The target is a molecular chaperone from Providencia, possibly a single domain of it.

Target sequence: MCPPPVTKIAANDGAQLQIRFIGDKLPTNKESVFYLNVLDIAPKPKQINSANMLQFAIQTRIKVFYRPIALINKPDDLINNIKFHLAKDGIIVNNPTPYFLSIANIYLANNESRSITKSSMIAPFSSQIFPSTAVINHGENITMIYIDDTGKQIQYQTKL

Starting antibody Fv, numbered sequentially along each chain: VH: EVQLVQSGPEVKKPGASIKVSCRASGYTSTYDRITWVRQAPGQGLEWMGWIMLEVGVTNSAQKFQGRVTMTTDTSTSTAYMEVRSLRSDDTAVYYCAREIEKEGYYDSFNYWGQGTLVTVSS VL: DIVMTQSPLSLPVTLGQPASISCRSSRGLQYKYGTFYFNWFQQRPGQSPRRLIHNLSNRDSGVPDRFSGSGSRTDFTLKISRVEAEDVGVYYCMQDNGSPYTFGQGTKVEIK

Predicted starting complex, target first:
């Protein structure tokens, strides 16, 4: 629940939202994800000069991660546990960690034009296939751009 | 020896669901796949999708997305394929076939289950 | 989707004579990781499919040498050099080069 459900914000101002956990049990051994939708409704013009006026509302969707207390101290070298495997239909990425892996990009041969995904997320203890029709060789360099807890993009390089 | 043993034939009414099992014996690797193929009476073969037996990653034909769920039980090396909201045109023999992964390469469809006849009738 | 089109769909043959089945893909197929994901299957009456040829032209273990596969890009052929009575059944080409994987319509081989 996120009060207040509607608030007015002046130009170049802001508001703080409080997010409360209500009642449901969540796993204690892995992160959970929720989505917060924020609807931005522009004010009506004070003078209306036309028979037809369009007004748009903007909805921003924000990911909210819940991290159990047992997992609060996330290891710095966690990214080294992520595994990449070349398969017939693409690349499999395995996340054996209790944390979500937020991916901004994965590309091959240090070449951003050889991207296999842009903007994806792998749940705790999960694997995902990223399809590719390109020719991919064993031992190719692979670069993953992932997003850390502060929202910064971090580069990780390895080989297939 | 690699063997695929499927569950027995079933008769279902329209609107019901069916869950076909496929138990794999012999050596498996992490990325081996079980593929589901169906064959309506007197018709050709139709690929439905595959599931990786150990890790549960799936891929399916768009035609079946929304009605078909593929799952695994790694403790028994068994793949399952469920078809919901059955129609009479889902009457078919459902086959599982194995894809064996080796260092990123696949030796695919050299082993097939015996088939499971699913009949959908009023 | 890649459409696989077989010709002929019905093939009556005389024992001891050669037979040829054609398969054409709607898009060019390519080697992937050193493998050409294209197969031929035989389905005898009342049986599960059996793979005859994989990797375009590689004959499976236990498949008689009278069976051969060939082709490139869009055009593929299965040949039986001397048809035997046990060769009766339906033959399917199949591409697993691109998802979704697709089969040809099947070619029913019968003895005249």
């Amino acid at each position: 629940m996120c009060p207040p459900p509607v608030t007015k914000i002046a130009a170049n101002d802001g508001a703080q939202l409080q997010i409360r956990f209500i009642g449901d049990k969540l796993p204690t051994n892995k992160e959970s994800v929720f989505y917060l939708n924020v609807l931005d409704i522009a004010p009506k013009p004070k003078q209306i000069n036309s028979a037809n006026m369009l007004q748009f509302a903007i909805q921003t969707r924000i990911k909210v991660f819940y991290r159990p207390i047992a997992l609060i101290n996330k290891p710095d070298d966690l990214i080294n546990n992520i595994k990449f495997h070349l398969a017939k239909d693409g690349i499999i990425v395995n996340n054996p960690t209790p944390y979500f892996l937020s991916i901004a990009n994965i590309y091959l041969a240090n070449n951003e034009s050889r991207s296999i995904t842009k903007s994806s997320m792998i749940a705790p203890f999960s694997s995902q296939i990223f399809p590719s029709t390109a020719v991919i060789n064993h031992g190719e360099n692979i670069t993953m751009i992932y997003i850390d807890d502060t929202g910064k993009q971090i580069q990780y390089q390895t080989k297939l | 020896e690699v063997q695929l043993v499927q569950s027995g034939p079933e008769v279902k009414k329209p609107g019901a669901s069916i869950k076909v099992s496929c138990r794999a014996s012999g050596y498996t690797s992490t990325y081996d796949r079980i593929t589901w193929v169906r064959q309506a009476p007197g018709q050709g073969l139709e690929w439905m999708g595959w599931i990786m037996l150990e890790v549960g990653v799936t891929n399916s034909a768009q035609k079946f997305q929304g009605r078909v769920t593929m799952t695994t039980d790694t403790s028994t090396s068994t793949a399952y394929m469920e078809v919901r909201s059955l129609r009479s045109d889902d009457t078919a023999v459902y086959y599982c076939a194995r894809e064996i992964e080796k260092e990123g390469y696949y030796d695919s469809f050299n082993y097939w289950g015996q088939g499971t006849l699913v009949t959908v009738s009023s | 989707d890649i459409v696989m089109t077989q010709s002929p769909l019905s093939l009556p043959v005389t024992l001891g004579q050669p037979a040829s089945i054609s398969c054409r893909s709607s898009r060019g197929l390519q080697y992937k990781y050193g493998t050409f994901y294209f197969n031929w299957f035989q389905q005898r009456p009342g049986q599960s499919p059996r793979r005859l040829i994989h990797n375009l032209s590689n004959r499976d273990s236990g498949v008689p040498d009278r069976f051969s596969g060939s082709g490139s890009r869009t055009d593929f052929t299965l040949k039986i050099s001397r048809v035997e009575a046990e060769d009766v059944g339906v033959y399917y080409c199949m591409q697993d080069n691109g998802s979704p994987y697709t089969f040809g319509q099947g070619t029913k081989v019968e003895i005249k």

Every structure and every effect on binding described here was predicted by computer rather than measured.

## Step 1: light Y33R

The swap Y33R in light CDR-L1 was predicted to improve binding. Tyr33 had rested against the target's Leu86, Lys88 and Ile136 and hydrogen-bonded to the backbone of Ala87. Arginine kept the Leu86 contact and the Ala87 bond, left Lys88, and bonded to the backbone of Ile136. Its long, flexible side chain, tipped with hydrogen-bond donors, probably suited these backbone carbonyls. Light Arg33 entered the running best.

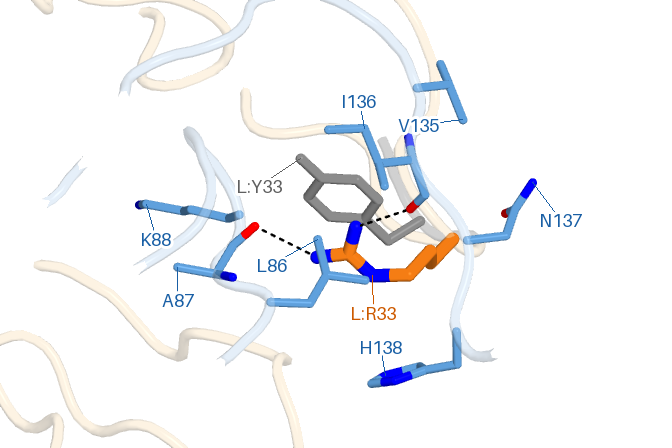
Light Y33R near target Leu86, Ala87, Lys88 and Ile136, with the old side chain gray, the new one orange and the target's residues blue. The close-ups each come from a single predicted structure, whose polar contacts are dashed; the description keeps to bonds found in a majority of the models.

## Step 2: heavy V57Y

With V57Y in heavy CDR-H2, predicted affinity was much lower. Valine had nestled against target Ser127 and Ile129, whereas the tyrosine variant could not be placed reliably. The ring may have been too bulky for this spot against the strand. Valine stayed.

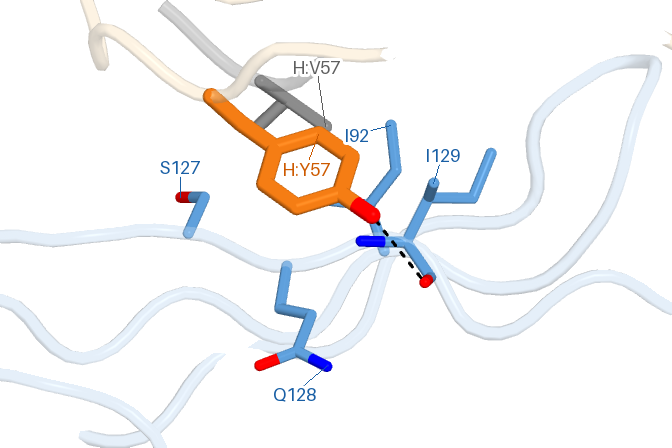
Heavy V57Y beside target Ser127 and Ile129.

## Step 3: heavy S108I

The calculation strongly disfavored S108I in heavy CDR-H3. Serine had hydrogen-bonded to target Lys88, and with isoleucine no dependable model of the complex emerged. A larger, greasy side chain cannot make that bond and may have crowded the lysine's charged tip, so serine was kept.

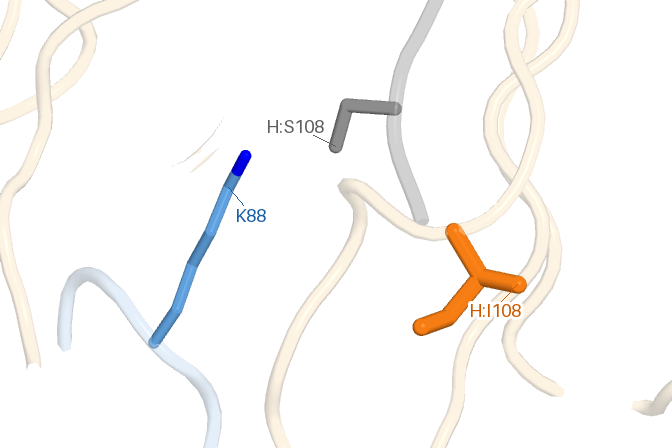
Heavy S108I and target Lys88, with the variant overlaid on the earlier design's pose.

## Step 4: light K32Y

Predicted binding was essentially unchanged by K32Y in light CDR-L1. Lysine had bonded to the backbone of target Lys88, while tyrosine only grazed Leu86 and Ile136. Light Arg33 also lost its backbone bonds, and light Tyr101 its packing on Lys88. The contacts did not explain why these losses cost so little. The swap was not kept.

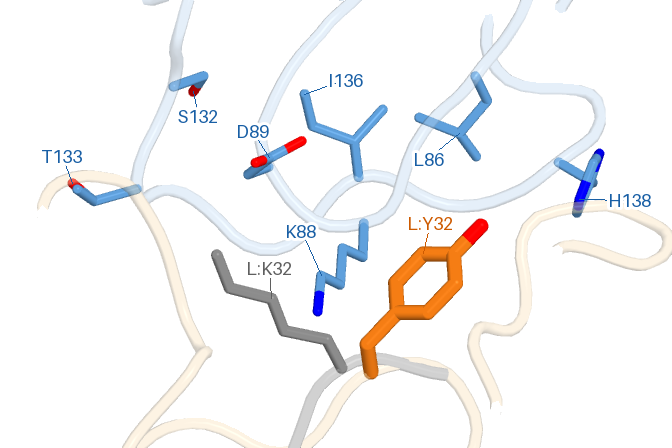
Light K32Y near target Leu86, Lys88 and Ile136.

## Step 5: heavy T58I

T58I in heavy CDR-H2 left predicted affinity about level. Threonine and isoleucine each just brushed target Ile129, probably too lightly for the change in polarity to matter. The running best retained threonine.

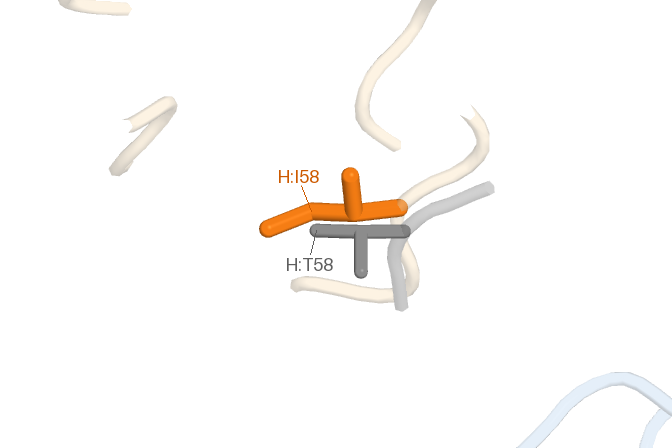
Heavy T58I, with no target residue close enough to draw.

## Step 6: heavy V55L

Predicted affinity increased with V55L in heavy CDR-H2. Valine had made no consistent contact, but leucine, one carbon longer, just reached target Ser127. That reach may have extended the patch beside heavy Val57, though so faint a touch was only a partial explanation. Heavy Leu55 joined light Arg33 in the running best.

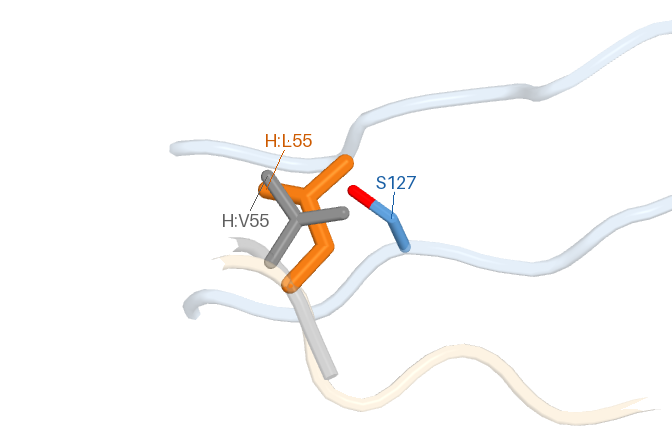
Heavy V55L beside target Ser127.

## Step 7: light R33F

Swapping light Arg33 for phenylalanine, R33F, made predicted binding weaker. In the current model, arginine lay against target Leu86 and His138. Phenylalanine held no lasting contact, although light Tyr101 gained packing on target Asp89. Unlike both tyrosine and arginine, phenylalanine has no side-chain donor, which suggested that this position benefits from a polar tip. Arginine remained.

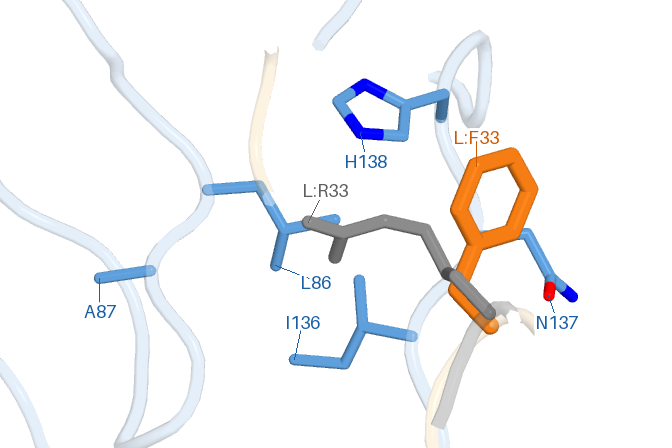
Light R33F near target Leu86, Ala87, Ile136 and His138.

## Step 8: heavy E101L

E101L in heavy CDR-H3 was predicted to impair binding severely. Glutamate had hydrogen-bonded to target His85, and the leucine variant had no trustworthy binding arrangement. Losing the carboxylate plausibly removed an anchor for the loop, since leucine offers histidine no hydrogen-bond partner. The swap was dropped.

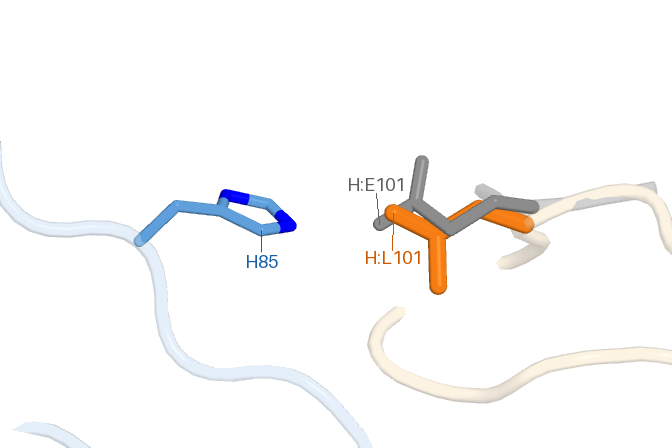
Heavy E101L and target His85, with the variant overlaid on the earlier design's pose.

## Step 9: light Y31R

The calculation was indifferent to Y31R in light CDR-L1. Both side chains merely skimmed target Val135, so the new positive charge apparently found nothing to engage. Tyrosine was retained.

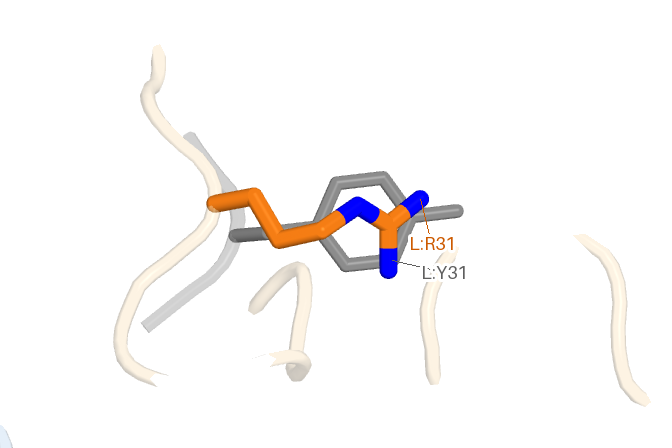
Light Y31R, with no target residue near enough to show.

## Step 10: light K32W

With K32W in light CDR-L1, predicted affinity hardly moved. Tryptophan traded lysine's bond to the target Lys88 backbone for packing on Leu86, Ala87 and Lys88, and the backbone of light Asp96 gained a bond to Lys88. Meanwhile, heavy Tyr106 lost contact with Ala87, heavy Ser108 its bond to Lys88, and light Arg33 its packing on Leu86. Gains and losses may have cancelled. As with tyrosine, an aromatic ring here brought no net benefit, and lysine stayed.

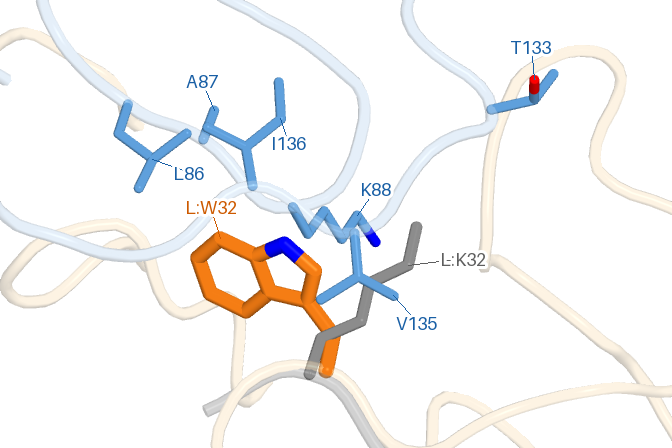
Light K32W near target Leu86, Ala87 and Lys88.

## Step 11: heavy E103G

E103G in heavy CDR-H3 made little difference to predicted binding. Glutamate had been only marginally in touch with target His138, and so was glycine, suggesting that the side chain contributed little. The running best was unchanged.

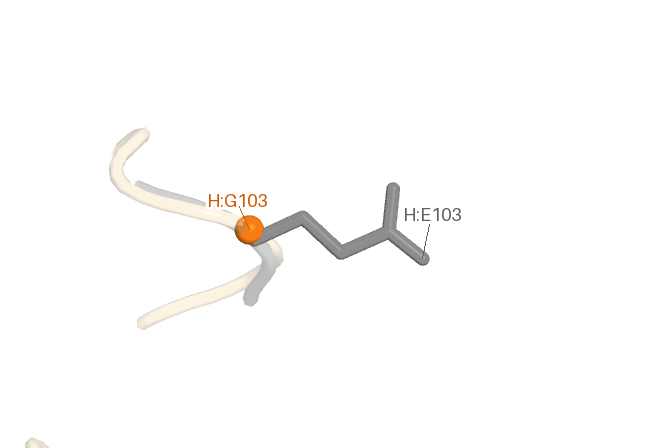
Heavy E103G, with no target residue within drawing range.

## Step 12: heavy Y106R

Predicted affinity decreased with Y106R in heavy CDR-H3. Tyrosine had covered target Ala87 and Lys88. Arginine lay against Lys88 alone, and heavy Ser108 lost its bond to that lysine. The flat ring was probably the better cover, and a positive charge beside Lys88 may have added repulsion. Tyrosine kept its place.

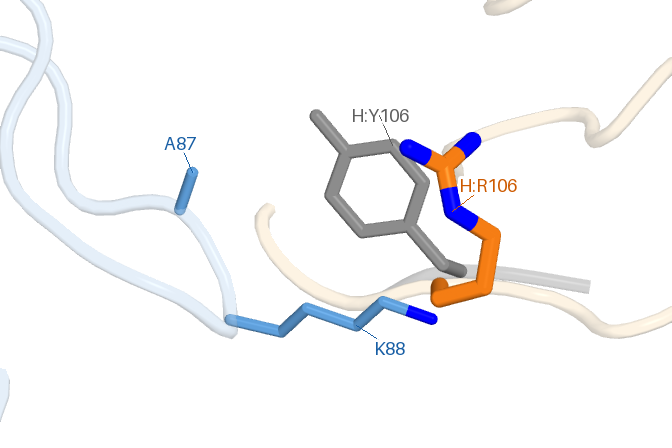
Heavy Y106R beside target Ala87 and Lys88.

## Step 13: heavy M52I

M52I in heavy CDR-H2 was favored by the calculation. Methionine had pressed against target Ile92, which the shorter, branched isoleucine scarcely reached. Elsewhere, hydrogen bonds appeared between the heavy Glu103 backbone and target His138, and between light Tyr101 and target Lys88. The benefit may therefore have been indirect, with the antibody settling a little differently. Heavy Ile52 was carried forward.

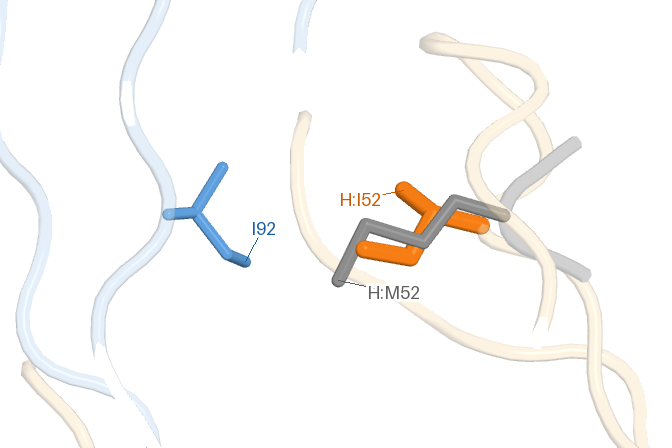
Heavy M52I beside target Ile92.

## Step 14: heavy G104D

Predicted binding was about as strong with G104D in heavy CDR-H3 as without it. Glycine had sat at the fringe of target His85, Leu86 and Lys88, and aspartate formed no persistent contact, even with the lysine. The heavy Glu103 bond to target His138 disappeared, as did the light Arg33 bonds to target Ala87 and Ile136, leaving the level outcome unexplained. Glycine stayed.

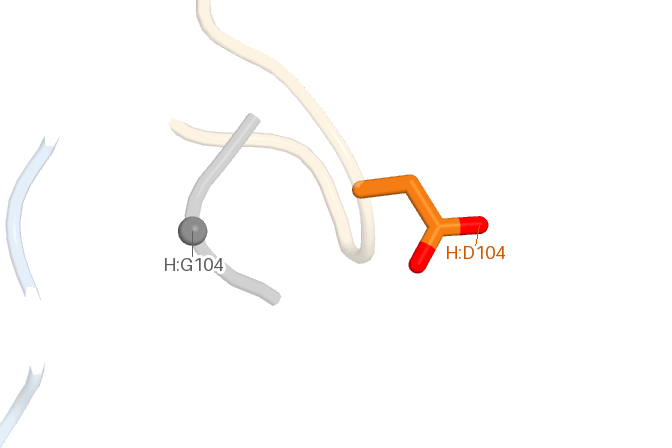
Heavy G104D, with the old binder overlaid on the new pose and no target residue close enough to draw.

## Step 15: light Q30L

Q30L in light CDR-L1 had no appreciable effect on predicted affinity. Glutamine had grazed target Thr133 and Val135, and leucine grazed only Val135, presumably burying too little surface to help. The swap was left out.

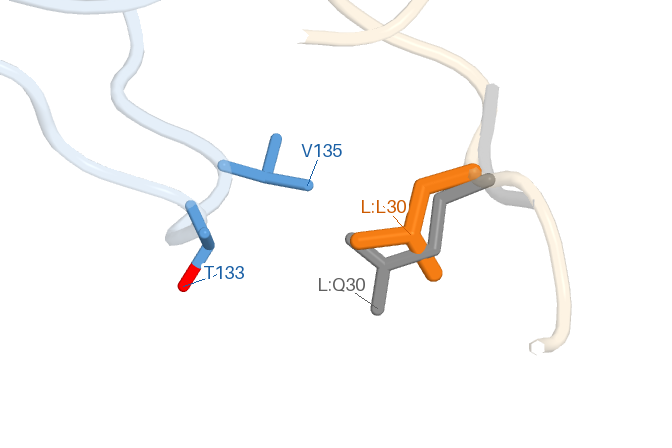
Light Q30L near target Thr133 and Val135.

## What this target wants

The best design came from step 13 and combined light Y33R, heavy V55L and heavy M52I. Its predicted binding was much stronger than the starting design's, with moderate confidence in the modelled interface.

Final sequence: VH: EVQLVQSGPEVKKPGASIKVSCRASGYTSTYDRITWVRQAPGQGLEWMGWIILELGVTNSAQKFQGRVTMTTDTSTSTAYMEVRSLRSDDTAVYYCAREIEKEGYYDSFNYWGQGTLVTVSS VL: DIVMTQSPLSLPVTLGQPASISCRSSRGLQYKRGTFYFNWFQQRPGQSPRRLIHNLSNRDSGVPDRFSGSGSRTDFTLKISRVEAEDVGVYYCMQDNGSPYTFGQGTKVEIK

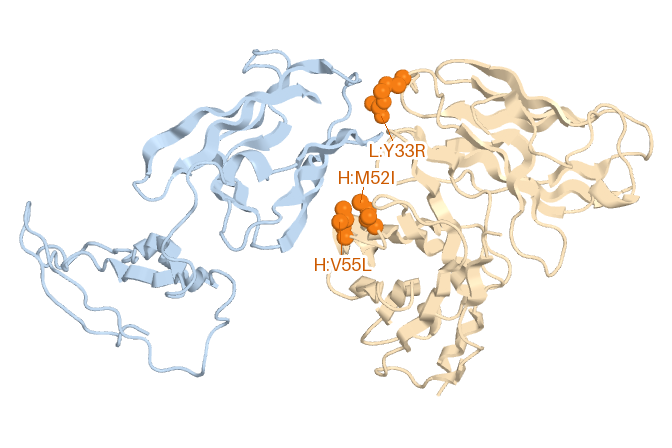
The whole final complex, with the target pale blue, the binder pale orange and the side chains that differ from the start as orange spheres.

Above all, the predictions favored a binder that surrounded target Lys88. Heavy Glu99 and light Asp96 supplied salt bridges, heavy Ser108 and light Tyr101 hydrogen bonds, and heavy Tyr106 and light Tyr37 aromatic packing. Next door, heavy Arg33 paired with target Asp89, despite sitting close to the like charge of Lys88. Of these positions, only heavy 106 and 108 were varied, and the aromatic ring and small polar side chain were preferred, respectively.

Around that center, the calculation favored glutamate at heavy 101, bonding to target His85, and a long donor at light 33, with arginine reaching the backbone of target Ala87 and Ile136. Along the strand bearing target Ser127 and Ile129, it preferred modest aliphatic side chains, leucine at heavy 55 and valine at heavy 57, alongside heavy Trp50. Near target Ile92, where heavy Tyr31 packed, isoleucine was favored over methionine at heavy 52.

The predictions argued against a bulky ring at heavy 57, arginine at heavy 106, and purely hydrophobic replacements for the hydrogen-bonding side chains at heavy 101, heavy 108 and light 33. The swaps tried at light 30, 31 and 32 and heavy 58, 103 and 104 offered no predicted gain.